The target is an SCP domain-containing protein from Strongyloidea, or possibly one domain of it: MRSILLVCLIATAYAGICPSNGGMNDQIRQKFLDVHNELRSLVANGKAKDGYGDYAPRAAAMNKLHSNTKGLGENIYMSSAAYDPVKAAEDASRSWFGELAQKGVGKDLTFSMKLFNNHVGHYTQMVWQSTKVIGCAVQSCPKMSLAVCNYKEAGNMLNAKIYETGTPCSKCPGGCSEGLCVV

The starting nanobody, numbered sequentially like the target, is: QVQLQESGGGLVQAGDSLRLSCAASGRGIVLSAAGWFRQAPGKEREFVAASNTGTSYADSVKGRFTISRNNAKNTVYLQMNSLKPEDTAVYYCVAVLLRVNEVTLRVITLVYWGQGTQVTVSS

Modelled complex:
Amino acid sequence: MRSILLVCLIATAYAGICPSNGGMNDQIRQKFLDVHNELRSLVANGKAKDGYGDYAPRAAAMNKLHSNTKGLGENIYMSSAAYDPVKAAEDASRSWFGELAQKGVGKDLTFSMKLFNNHVGHYTQMVWQSTKVIGCAVQSCPKMSLAVCNYKEAGNMLNAKIYETGTPCSKCPGGCSEGLCVV
Amino acid sequence: QVQLQESGGGLVQAGDSLRLSCAASGRGIVLSAAGWFRQAPGKEREFVAASNTGTSYADSVKGRFTISRNNAKNTVYLQMNSLKPEDTAVYYCVAVLLRVNEVTLRVITLVYWGQGTQVTVSS
């Protein structure tokens, strides 16, 4: 009754929002990846406006994400629009990122309880420096879409830095593309 | 230890308004996203509205229903105006909550459903 019940409750919670529909394809997966990397580049290059004013600090070692594997970090987006799942992937990603401009993060990039309580955790996961892999899906339900991304390594560790500030790519162990570290 | 309490349902006449509330209580939680679903007798549960960073609505309620929330109270609301008999259903709140795990110090995601509140719209 023990571990099996806990696993079933977690799976049931997902099914309760949206019954399982396996509507994923490479195009949807690629859209999630592309938009994440676009937005991570925007932040790394100091071009993303912070809600406190000014711009998010430039990042010295923001990694370019790769698609695949189930991560431990998670962002969830619910939408009523019965629209193109590729567009839903874009809208979910931009909605999560919108927390930066709408609420703000500030120059101290420590993921504190204060920052957690400011409702910016979707954004901070999206730009978490040690995260290198995402796995995302859009499930089509009757008259809604459910978008989920999982992140590995999971971000949003309390009291850790979201990312190291500095000149873009200055701390990359390998190459650089659009302000992002590449292998 | 998280509890999700819905309120505000009832019996009203066509054209009336109702406001539903759904409050999440528990220590150290943050409301990340919330939504409302409804289920009419003999039908499947259907999406009504969601609040993420922005809002989304089912076509059947657009312009009549408004979702809002108070993040300080971890509460989501559904203002239902110009109610029609077709809006008769049990309305369920869903809440996506974040909590910091005290051992791992990482944020975890929790999803809770409310118990449902009956809305009945008579002709």

All structures and binding effects are computed rather than measured, and may be mistaken.

The first design is G54→Q + R106→L. Binder G54 grazes target S95, while R106 hydrogen-bonds to the backbone of target A154 and lies against M157. The variant is predicted to bind less readily than the starting reference. No reliable pose emerges, so the cause is unclear.

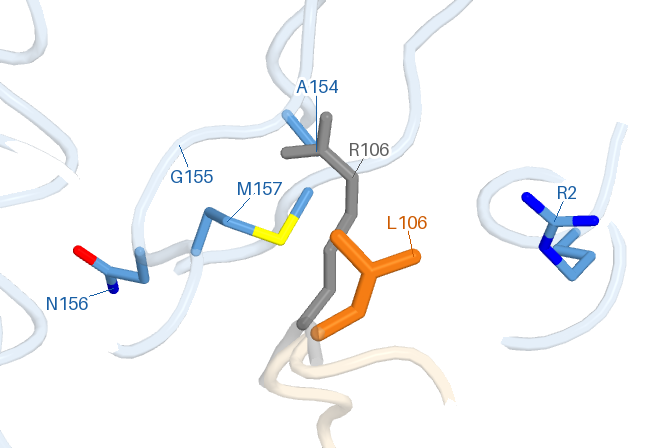
R106→L near target A154 and M157, with the old side chain gray, the new one orange and target residues blue. Here and below, any dashes link polar atoms that lie close in one sampled model; the text goes by what most predictions agree on, which may be fewer bonds.

L31→S + S32→N + V94→A alters hydrogen-bonding partners of target H119 and H122, and a valine resting on target I17 and M78. The predicted verdict is an impaired binder. Its placement is uncertain, though alanine would offer that hydrophobic pair less surface.

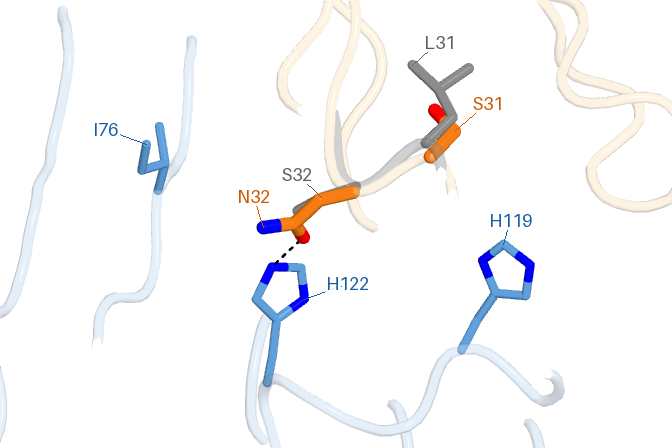
S32→N and L31→S beside target H119 and H122.

In N52→S + L105→G, the original residues lie against target Y77 and L158 and hydrogen-bond to the backbones of target M78 and L158, respectively. Predicted binding is neither stronger nor weaker. Both bonds survive without the packing, suggesting that these side-chain contacts are dispensable.

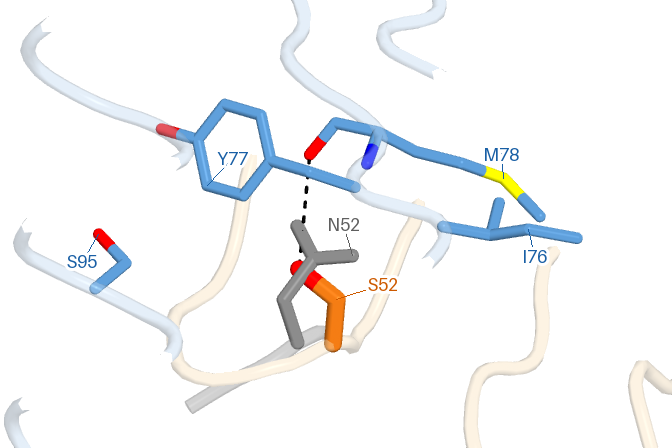
N52→S beside target Y77 and M78.

G28→D + L31→M replaces a CDR1 glycine that brushes target F116 and the leucine whose backbone bonds to target H119. Modelled binding is essentially unaffected. D28 reaches target M113, but the bonds from positions 31 and 32 to the target histidines disappear, perhaps offsetting the gain.

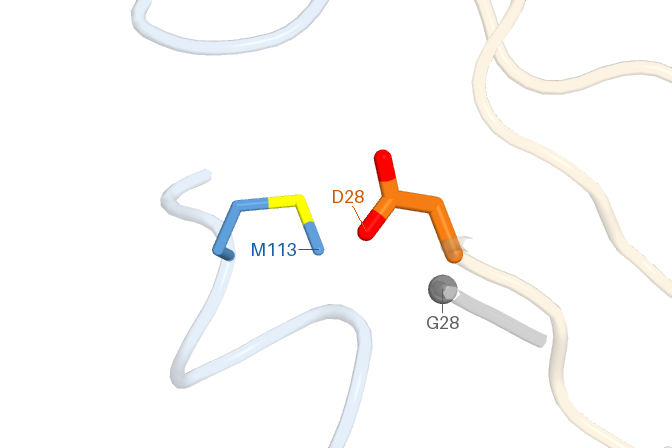
G28→D beside target M113.

G54→E + Y57→T + V107→K changes two residues in light contact with target S95 and S80, and a valine that nestles against target F111, F116 and N156, pairing backbones with the last. The prediction is greatly reduced binding. No dependable pose results; a charged lysine plausibly suits the aromatic patch poorly.

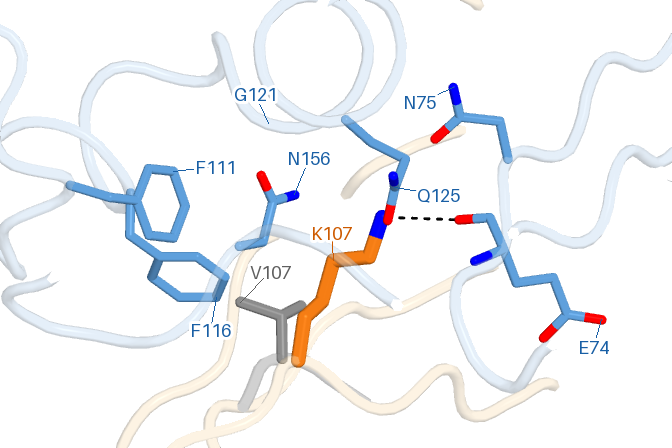
V107→K among target F111, F116 and N156.

With S32→G + L105→I + R106→S, the residues replaced contact target H122, L158, and A154 and M157, respectively. Predicted binding suffers badly. The complex cannot be modelled with confidence, and no single mutation can be blamed.

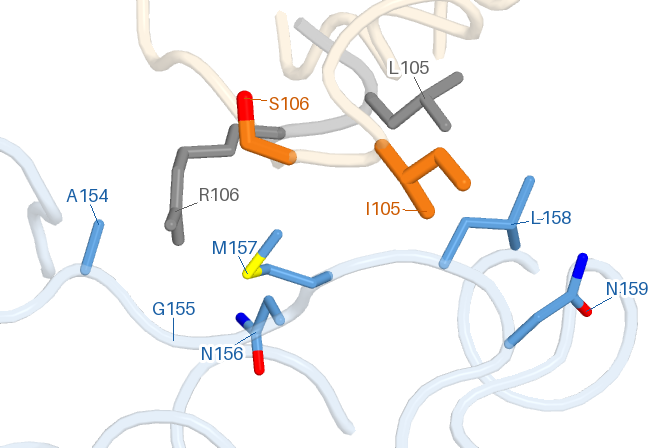
L105→I and R106→S along target A154 to L158.

N52→T + L105→G revisits the asparagine at target Y77 and M78 and the leucine on target L158. The nanobody is expected to bind about as before. T52 packs against both partners without the hydrogen bond, while G105 keeps its backbone pairing. Position 52 apparently tolerates several small polar residues.

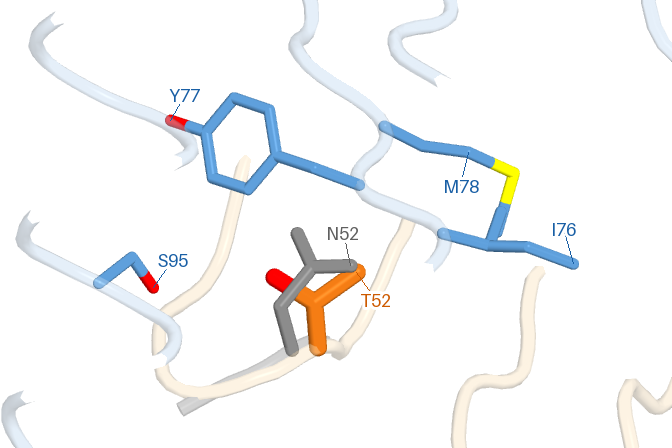
N52→T beside target Y77 and M78.

V30→N + L105→V + R106→Q replaces a valine on target F116 and H119, along with the CDR3 pair on target A154, M157 and L158. The model returns an impaired binder. N30 and Q106 form hydrogen bonds to the backbones of target F116 and L72, but V105 no longer packs against L158. New polar bonds evidently do not guarantee a gain.

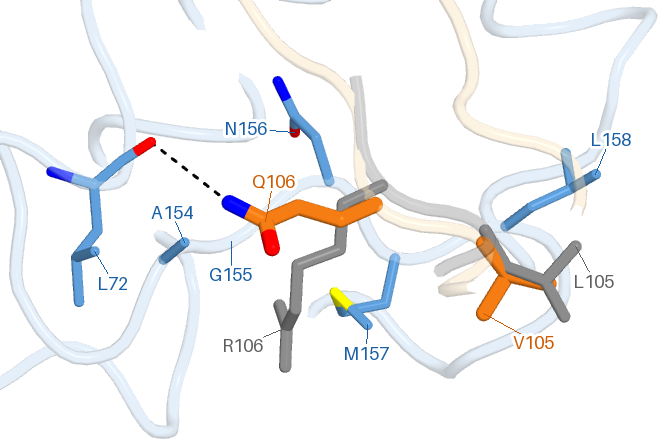
R106→Q and L105→V near target L72, M157 and L158.

G28→N + V96→I + L105→G acts on residues that skim target F116, rest on target I76 and lie along target L158, respectively. This is the stronger binder in prediction and becomes the reference. N28 meets target M113, and the longer I96 spans target I76 and M78. Since G105 has appeared in neutral designs, the gain probably comes from the other two, with fuller hydrophobic packing a likely contributor.

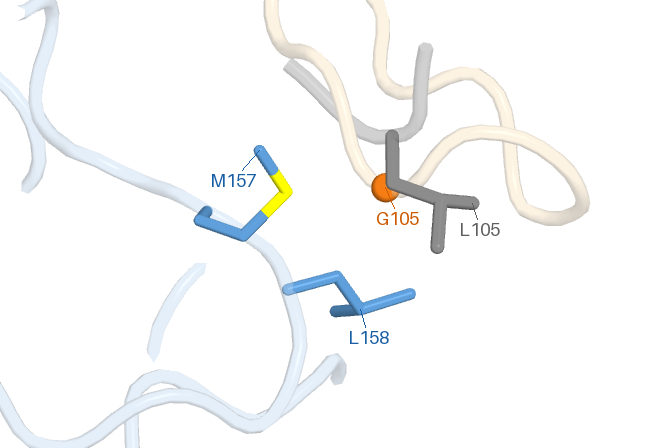
L105→G beside target M157 and L158.

S32→L + Y57→L exchanges the serine bonded to target H122 and a CDR2 tyrosine that only skirts target S80. Computed binding improves, and both mutations are carried forward. L32 covers target H119, G121 and H122, the L57 backbone bonds to target S80, and binder T53 and S56 gain bonds to target Q102 and S80. Either broader packing or a better-seated CDR2 could be responsible.

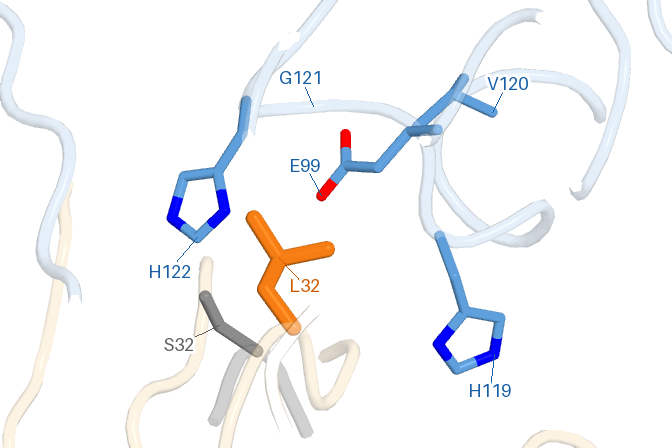
S32→L beside target H119, G121 and H122.

G35→R + G54→S + S56→K replaces glycines that graze target M78 and S95, and a serine that touches target S79 and bonds to S80. The predicted verdict is sharply reduced binding. R35 bonds to the target M78 backbone, but S54 and K56 make no lasting contact, and binder A50 and N52 lose their hold on M78. The added bulk may dislodge CDR2.

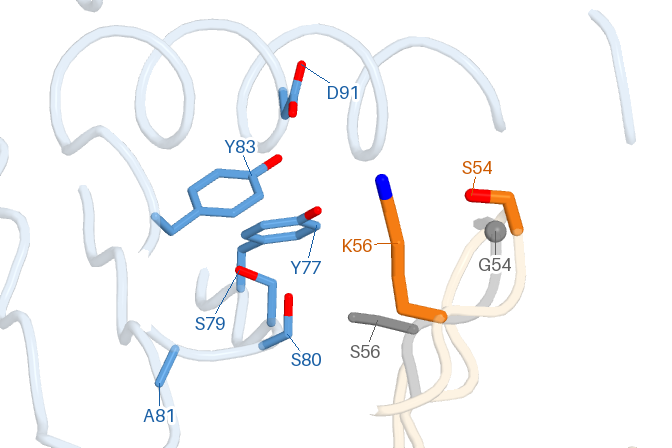
S56→K and G54→S near target Y77, S79 and S80.

In I29→L + V94→Y + V111→Y, the isoleucine brushes target F116 and N117, and the valines rest on target M78 and Y14. Predicted binding suffers severely. No trustworthy pose is found, although two tyrosines might crowd a surface that accommodates valines.

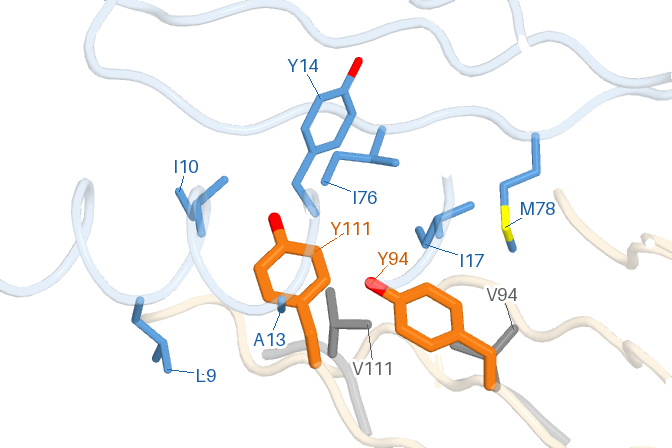
V111→Y and V94→Y near target Y14, I17 and M78.

L31→I + L98→I + T104→V alters the residue backbone-bonded to target H119, a leucine on target F116 and G121, and a threonine grazing target M157. The nanobody is expected to bind far less readily. The pose is unresolved, but side-chain shape may matter even in such conservative exchanges.

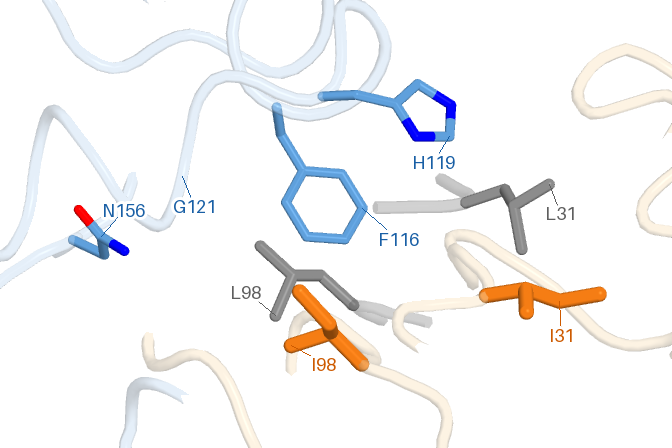
L98→I and L31→I near target F116, H119 and G121.

I29→L + L32→N + G105→V changes the light contact with target F116 and N117, the leucine across target H119, G121 and H122, and the glycine paired with target L158. The model gives a badly impaired binder. L29 remains peripheral, N32 bonds to H122 but covers less, and V105 adds packing on L158. Every design so far with valine or isoleucine at 105 has fared worse, hinting that branching near the backbone is unwelcome.

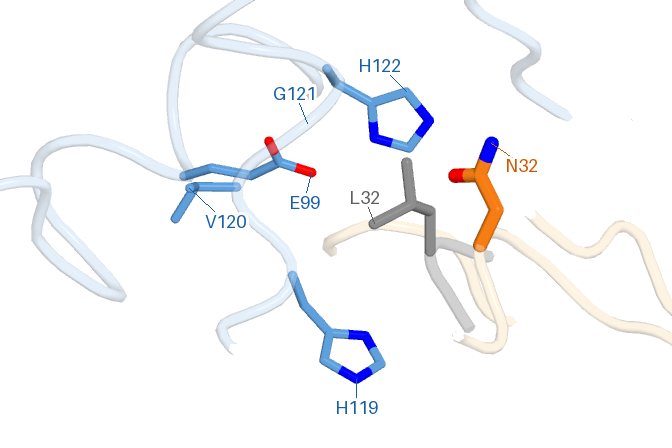
L32→N beside target H119, G121 and H122.

A34→P + L57→R + R99→K replaces two residues at the margins of target M78 and F116, and the leucine backbone-bonded to target S80. This is much the weaker binder in prediction. No credible pose explains why, though proline could distort the nanobody's backbone.

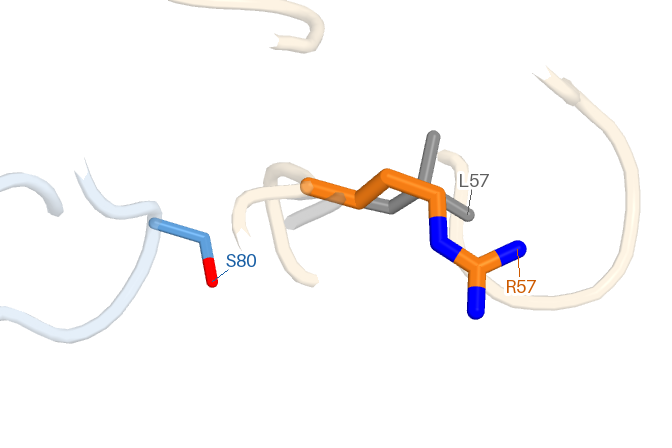
L57→R near target S80, superimposed on the reference pose.

L32→G + G105→L + R106→Y changes the leucine on target H119, G121 and H122, the glycine paired with target L158, and the arginine on target M157. Predicted binding improves, making this the reference. G32 scarcely reaches H122, but the restored L105 covers M157 and L158, Y106 lies against target A154 and M157, and binder V107 regains contact with target F111 and its backbone bond to N156. Closer CDR3 packing probably outweighs any loss at 32.

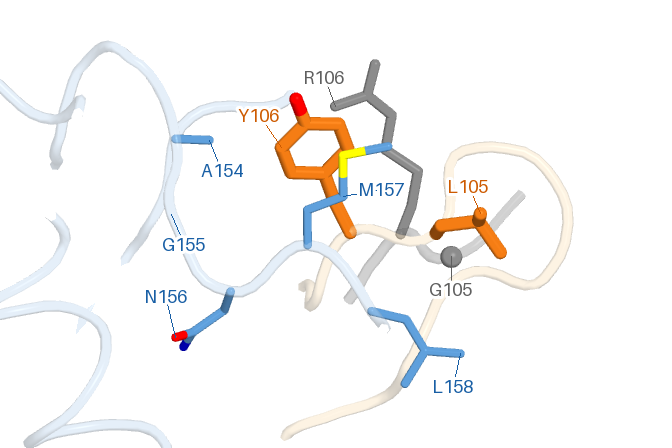
G105→L and R106→Y along target A154 to L158.

L31→Q + R99→M + V111→N replaces the leucine bonded to target H119, an arginine brushing target F116, and a valine on target Y14 and I17. Modelled binding is far poorer. The binder has no convincing placement; a polar asparagine would plausibly be a poor partner for that hydrophobic pair.

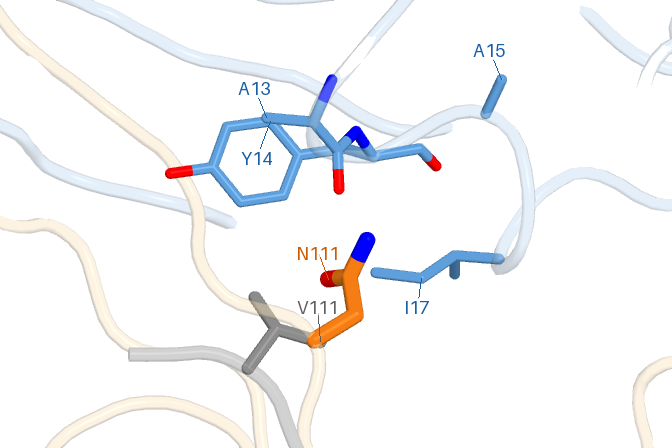
V111→N near target Y14 and I17, superimposed on the reference pose.

The best design carries G28→N + S32→G + Y57→L + V96→I + R106→Y and is predicted to bind far better than the start, with a confidently modelled interface: QVQLQESGGGLVQAGDSLRLSCAASGRNIVLGAAGWFRQAPGKEREFVAASNTGTSLADSVKGRFTISRNNAKNTVYLQMNSLKPEDTAVYYCVAILLRVNEVTLYVITLVYWGQGTQVTVSS

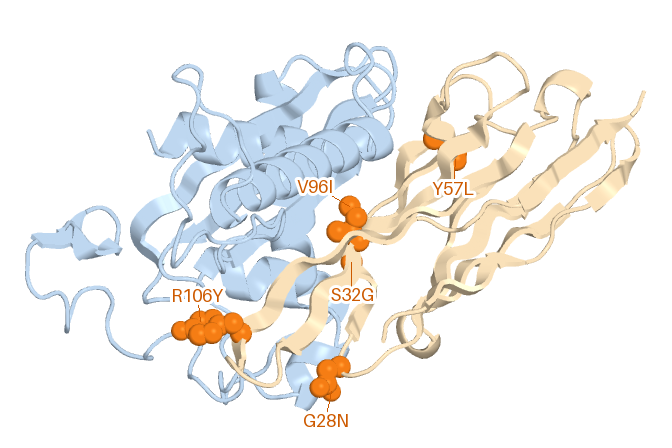
The final complex, with the target pale blue, the binder pale orange and side chains that differ from the start as orange spheres.

The predictions favor a largely hydrophobic interface led by CDR3, although no mutation was tested alone. Binder V94, I96 and V111 supply compact aliphatic surfaces to target Y14, I17, I76 and M78, while L98, V100 and V107 surround target F116. Leucine at 105 and tyrosine at 106 suit target A154, M157 and L158, with the backbones of 105 and 107 pairing with target L158 and N156. Framework F37, F47 and W113 extend the packing over target I17 and M144.

Elsewhere, the models favor small polar residues at binder 52, 53 and 56, along target Y77 to S80 and S95, with leucine at 57. In CDR1, N28 reaches target M113 and L31 bonds to target H119, while 32 can be leucine or glycine depending on its companions. The predictions argue against replacing G54, asparagine at 32, valine or isoleucine at 105, long charged residues at 35, 56 or 107, and departures from valine at 94 and 111, each of which appears only in designs that fare worse.